# Shaping a minibinder for a halocyanin-like protein

A histidine in a loop flanked by prolines is the landmark of this site on the halocyanin-like protein of Salinibacter ruber. The binder is a helical miniprotein of 67 residues.

Target sequence, possibly one domain of the protein: MHRSMHAMMHGEASRQTGGTTDDGGSDDVDLEAQTEQWLGRTAGFETIDDRTGESEVVVEVGGGSGLTYAPAAVRVDPGTTIRWVWTGRGGLHDVAFVSAEISTSLHGEQGAEYTYTFAEPGEYRYECTPHAPVGMRGVVIVEENGR

Starting binder: MKNLSKKSKEEQEKFIKKIAQYIEELLQLKSYAENVNDEEDKKDFKKAMKKVYKEMVKEIKKYLKSQ

Every structure here is a model, and every effect on binding is a prediction from evaluating the modelled interface, with nothing measured. Each mutant is built from and compared with the parent sequence, meaning the best design up to that point. Substitutions are always in the binder, and residues numbered above 67 always belong to the target.

## Mutant 1

Problem: What happens when Q28W adds an aromatic side chain to helix 1 and D44Q removes a charge from helix 2?

Solution: The pair is expected to enhance affinity. Q28 has no consistent partner, whereas W28 rests against the target's H131 and V134. D44 lies against P133, while Q44 only grazes A132, P133 and R137. The binder's E55 also gains a hydrogen bond to the L106 backbone. Surface buried by the tryptophan is a plausible source of the gain, though neither substitution is tested alone. Both enter the parent sequence.

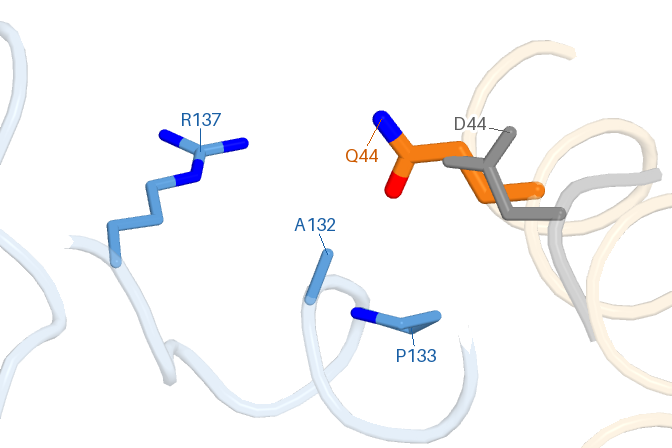
D44Q beside target A132, P133 and R137, with the old side chain gray, the new one orange and target residues blue. In every panel, a dashed line is a polar contact in that particular model; some don't hold up in repeat predictions, and the text doesn't count them.

## Mutant 2

Problem: How does helix 2 respond to two shorter side chains, Q44V and K51S?

Solution: Computed binding goes down sharply, and the model cannot place the binder reliably. In the parent sequence, Q44 makes only glancing contacts. K51, however, forms a salt bridge with the target's D94, hydrogen-bonds to S103 and the T104 backbone, and lies along L106 and T129. Serine has neither the reach nor the charge for this, making K51S the likelier cause. The pair is dropped.

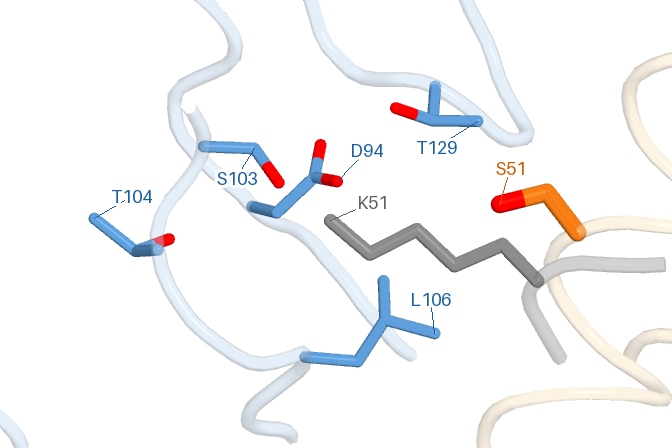
K51S with target D94, S103, T104, L106 and T129.

## Mutant 3

Problem: What is the effect of E25Y, an aromatic ring in place of a glutamate on helix 1?

Solution: It is predicted to be strongly deleterious, leaving no trustworthy model of the complex. E25 fits against the target's L92 and P130 and hydrogen-bonds to H131 and the L92 backbone. A rigid tyrosine ring may be too bulky for this space between two loops. E25 stays.

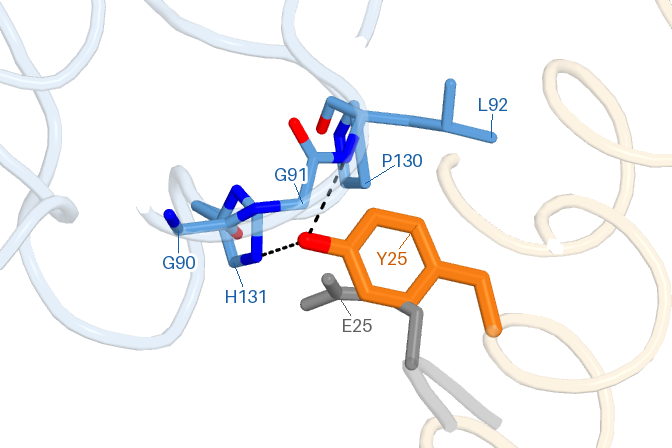
E25Y among target G90, G91, L92, P130 and H131.

## Mutant 4

Problem: How does a small amide fare at the same position, in E25N?

Solution: The calculation disfavors it. N25 loses both of the glutamate's hydrogen bonds and only brushes the target's L92 and P130. Asparagine seems too short to keep the polar contacts and too polar to offer good nonpolar packing in exchange. The parent sequence is unchanged.

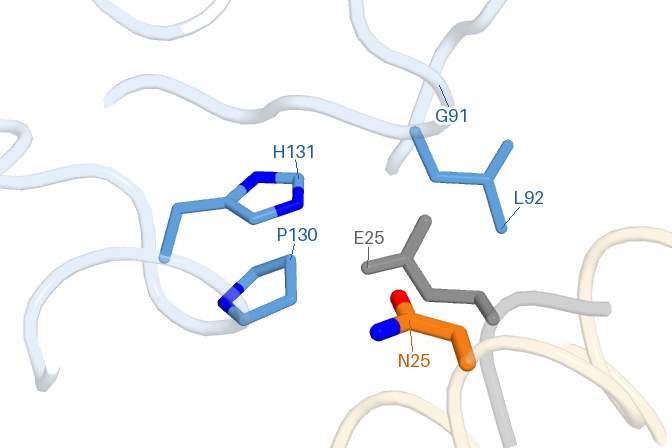
E25N near target G91, L92, P130 and H131.

## Mutant 5

Problem: What follows from combining K51D and E55T, one turn apart on helix 2?

Solution: The combination is expected to reduce affinity. D51 retains only a faint contact with the target's T129, giving up the lysine's salt bridge and hydrogen bonds. T55 still meets L106 but lacks the glutamate's contact with S105 and its hydrogen bond to the L106 backbone. The binder's E25 also leaves P130, and V52 leaves L106. Both shorter side chains shed interactions, so either could contribute, and neither is kept.

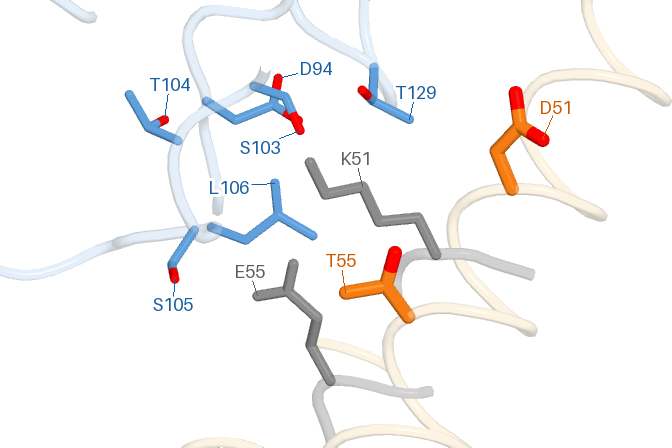
K51D and E55T with target D94, S103, T104, S105, L106 and T129.

## Mutant 6

Problem: What does the calculation make of L29M on helix 1 together with V52E on helix 2?

Solution: It strongly disfavors them and finds no dependable binding arrangement. In the parent sequence, L29 contacts the target's P130 and V52 contacts L106, both nonpolar pairings. Methionine preserves that character, whereas glutamate brings a charge up against a leucine. V52E is therefore the more suspect, although the two cannot be separated here. Both are discarded.

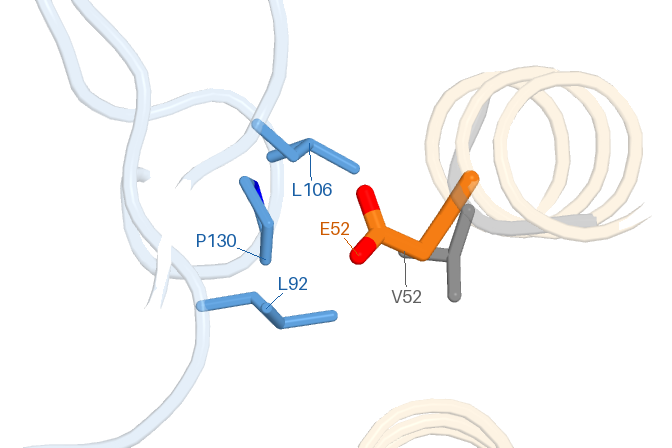
V52E, superimposed on the parent's pose, with target L92, L106 and P130.

## Mutant 7

Problem: How do Y22L on helix 1 and K47R on helix 2 affect the complex?

Solution: Computed binding goes down. L22 touches the target's L92 as the tyrosine does, and R47, like the lysine, only skims T129. Elsewhere, the binder's K18 gains contact with L92 and a hydrogen bond to the L106 backbone, but E25 parts from P130, A48 from T129 and V52 from L106. These scattered changes suggest that the helices sit less snugly. The parent sequence stands.

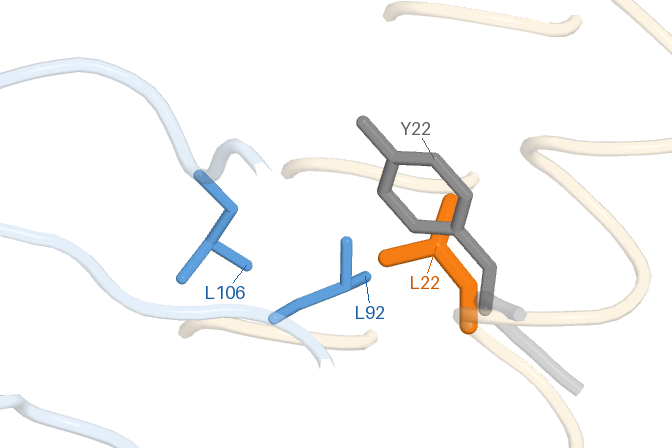
Y22L beside target L92 and L106.

## Mutant 8

Problem: What does Y22L do by itself?

Solution: It is predicted to be deleterious, so the preceding loss does not require K47R. Leucine again keeps the contact with the target's L92, the binder's K18 again bonds to the L106 backbone, and V52 again loses L106. The larger tyrosine may help seat the binder across these two target leucines. Y22 is retained.

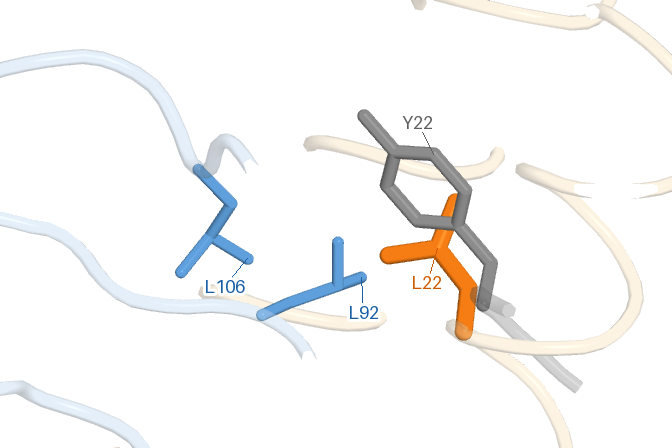
Y22L as a single substitution, with target L92 and L106.

## Mutant 9

Problem: F45Y adds one hydroxyl group to a ring on helix 2. Does it matter?

Solution: Yes, it is expected to enhance affinity. Either ring lies against the target's P133, a common pairing of aromatic and proline. The new contacts belong to binder neighbors: D41 reaches P133, and Q44 hydrogen-bonds to E127. The hydroxyl has no evident target partner, so the benefit may come from a small adjustment of the helix. F45Y joins the parent sequence.

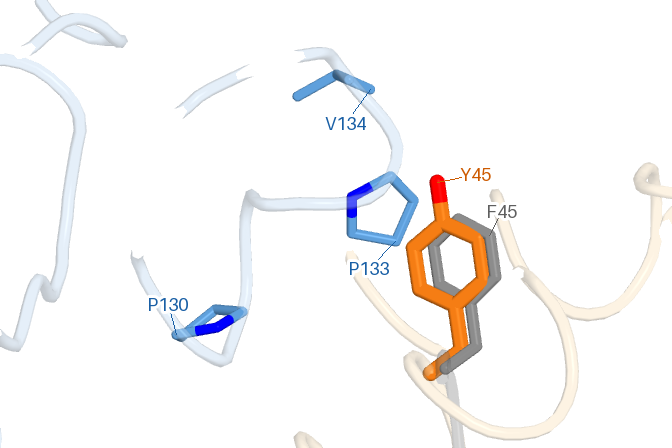
F45Y with target P130, P133 and V134.

## Mutant 10

Problem: What is the consequence of shortening a polar side chain on helix 1 with Q21T?

Solution: The substitution is predicted to be neutral. Q21 contacts the target's L92 and G108, and T21 keeps only L92. The G108 contact apparently contributes little. With nothing gained, Q21 remains.

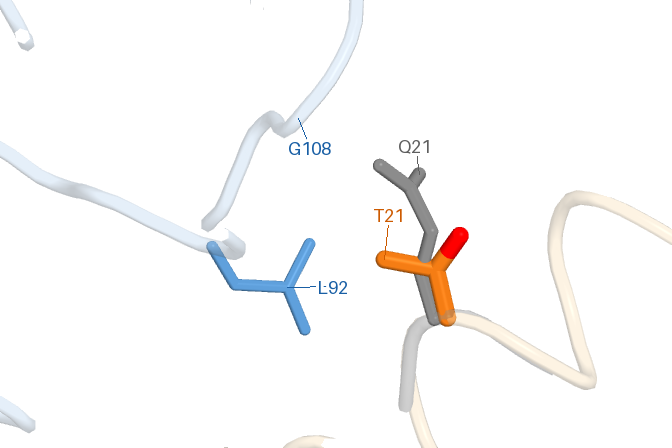
Q21T near target L92 and G108.

## Mutant 11

Problem: What results from the adjacent helix 1 substitutions W28R and L29F?

Solution: They are disfavored by the calculation. R28 finds no lasting partner, so the tryptophan's contacts with the target's H131 and V134 disappear. F29 still meets P130, but the binder's E25 loses that residue and both its hydrogen bonds. Removing the indole, crowding the loop with phenylalanine, or both could be responsible. Neither substitution goes forward.

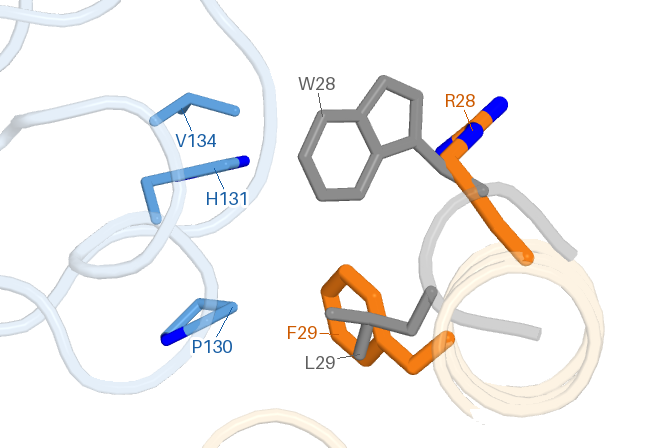
W28R and L29F with target P130, H131 and V134.

## Mutant 12

Problem: How does the binder fare with L29I on helix 1 and K51A on helix 2?

Solution: The pair is expected to reduce affinity greatly, and the binder's placement becomes uncertain. Isoleucine changes the shape of the side chain facing the target's P130 but stays nonpolar. Alanine cannot make any of the lysine's polar interactions with D94, S103 and T104, which is probably the greater loss. The parent sequence keeps L29 and K51.

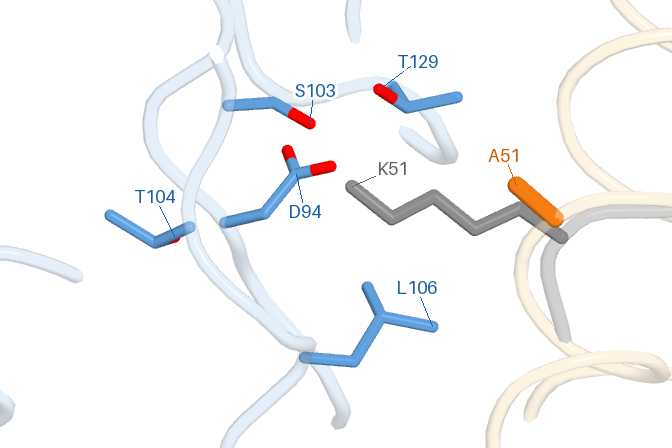
K51A, overlaid on the parent's pose, with target D94, S103, T104, L106 and T129.

## Mutant 13

Problem: What happens when A48G removes a methyl group from helix 2?

Solution: Computed binding goes up. A48 presses against the target's T129 and P130, while G48 is only just in contact with them, and the binder's E25 also loses P130. The contacts do not explain the gain, and glycine usually destabilizes a helix. One possibility is that the methyl group crowds the target loop. A48G is carried forward.

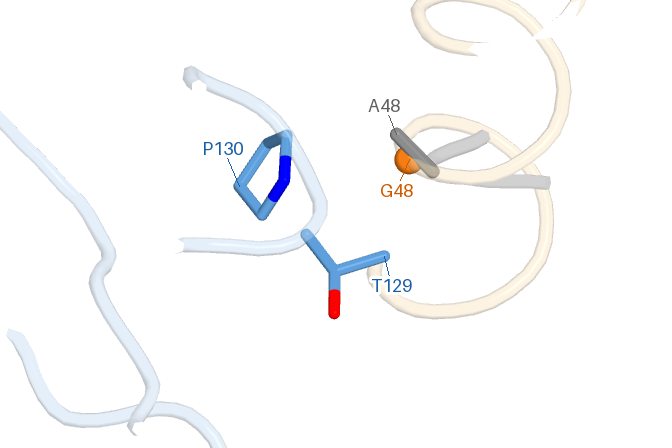
A48G facing target T129 and P130.

## Mutant 14

Problem: What does a nonpolar side chain do at position 21 of helix 1, in Q21L?

Solution: Computed binding is essentially unchanged. Q21 lies against the target's L92, and L21 makes only marginal contact with it. Together with the threonine result, this suggests a tolerant position at the rim of the interface. The parent sequence keeps its glutamine.

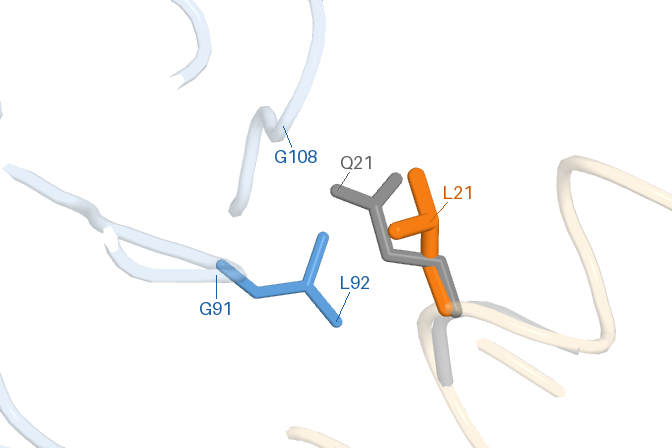
Q21L near target G91, L92 and G108.

## Mutant 15

Problem: What is the effect of D41F and K51E, both on helix 2?

Solution: They are predicted to be highly deleterious, and no convincing complex emerges. In the parent sequence, the binder's D41 touches P133 and forms a salt bridge with the target's R41, while K51 forms another with D94. The mutant removes both charge pairs and would put a carboxylate near the acidic D94. Either substitution could be costly, and both are dropped.

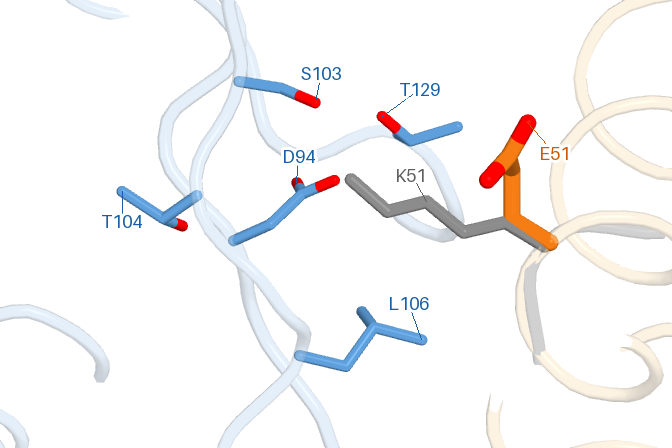
K51E, placed on the parent's pose, with target D94, S103, T104, L106 and T129.

## Mutant 16

Problem: How does K51F, an aromatic replacement on helix 2, perform alone?

Solution: Computed binding goes down steeply. F51 lies against the target's D94, L106 and T129 but can form neither the salt bridge nor the hydrogen bonds. The binder shifts: V52 gains P130, D41 loses P133, and Q44 loses its hydrogen bonds to E127 and the T129 backbone. This single substitution is the clearest sign that nonpolar bulk cannot replace the lysine's charged tip. K51 stays.

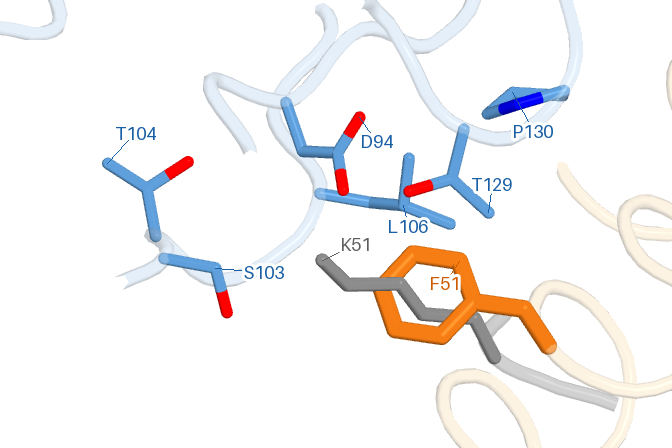
K51F with target D94, S103, T104, L106, T129 and P130.

## Mutant 17

Problem: What comes of exchanging an acidic side chain on helix 2 for a nonpolar one, with E55L?

Solution: It is expected to reduce affinity. L55 keeps contact with the target's L106 but loses S105 and the hydrogen bond to the L106 backbone. A new contact between the binder's V52 and L92 does not compensate. As with threonine, the result is consistent with a need for a long side chain that can accept that hydrogen bond. E55 is retained.

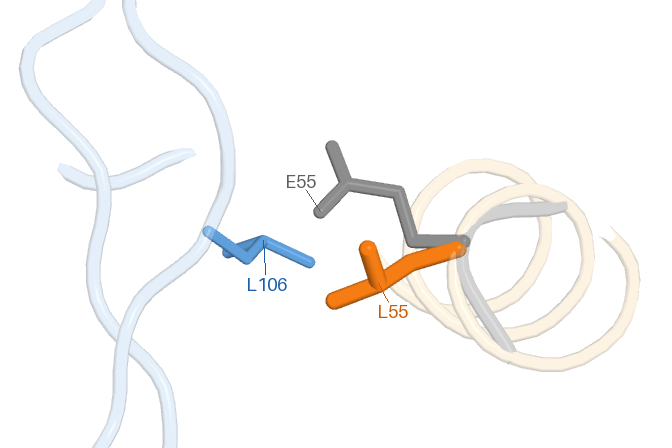
E55L beside target L106, with the parent binder overlaid on the mutant's pose.

## Mutant 18

Problem: What happens when Q44I accompanies K51F on helix 2?

Solution: The calculation heavily disfavors the pair and yields no reliable placement. In the parent sequence, Q44 hydrogen-bonds to the target's E127 and the T129 backbone and rests on A132 and P133. Isoleucine cannot make those bonds, but K51F alone already causes a large predicted loss, so the cost of Q44I is unresolved. Neither is adopted.

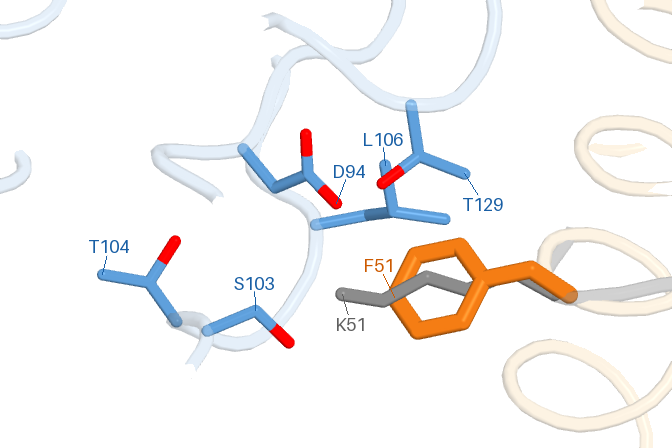
K51F, superimposed on the parent's pose, with target D94, S103, T104, L106 and T129.

## Mutant 19

Problem: How do the helix 1 substitutions E25L and Y32M affect binding?

Solution: Together they are predicted to be beneficial. L25 gives up the glutamate's hydrogen bonds to the target's H131 and L92 backbone, but keeps contact with L92 and adds P130. Position 32 only grazes V134 with either side chain. Leucine may suit the nonpolar gap by being smaller than tyrosine and more hydrophobic than asparagine, and by avoiding a partly buried charge. A contribution from Y32M cannot be excluded. Both enter the parent sequence.

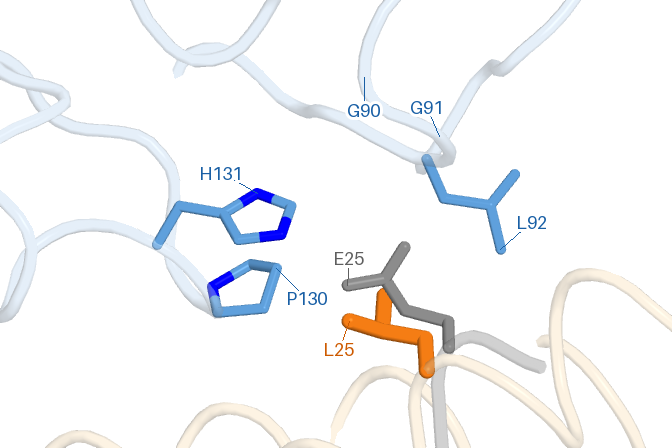
E25L among target G90, G91, L92, P130 and H131.

## The resulting design

The best design overall is mutant 19, which carries E25L, W28 from Q28W, Y32M, D44Q, F45Y and A48G. Its predicted binding is far better than that of the starting binder, and its interface is modelled with confidence.

Final sequence: MKNLSKKSKEEQEKFIKKIAQYIELLLWLKSMAENVNDEEDKKQYKKGMKKVYKEMVKEIKKYLKSQ

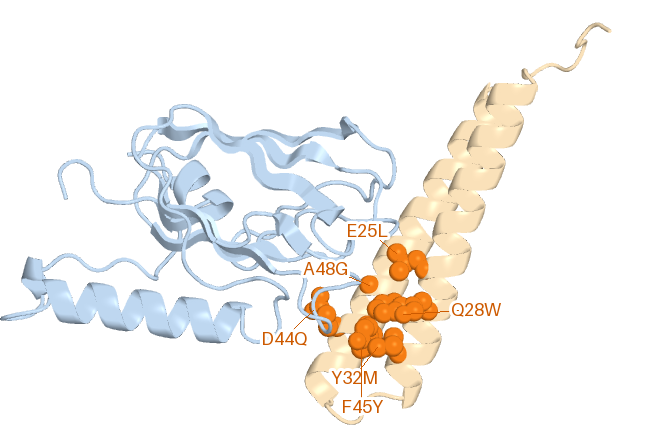
The whole final complex, with the target pale blue, the binder pale orange and side chains that differ from the start as orange spheres.

## What this target wants

On helix 2, the predictions favor a long, positively charged side chain at 51, where lysine engages the target's D94, S103 and T104. Every mutant lacking it has lower computed binding. They also favor glutamate at 55 for the L106 backbone, tyrosine over phenylalanine at 45 against P133, and glycine over alanine at 48. The binder's D41 pairs with the target's R41, Q44 bonds to E127 and T129, and V52 contacts L106, though these positions are only varied alongside others.

On helix 1, the predictions favor nonpolar coverage of the target's loops: tyrosine at 22 against L92, leucines at 25 and 29 against L92 and P130, and tryptophan at 28 against H131 and V134. The evidence for the last three comes from paired substitutions. Position 21 tolerates glutamine, threonine or leucine.

The calculations argue against removing the charge at 51, placing tyrosine or asparagine at 25, using leucine at 22 or 55 and, less certainly, introducing a charge at 52.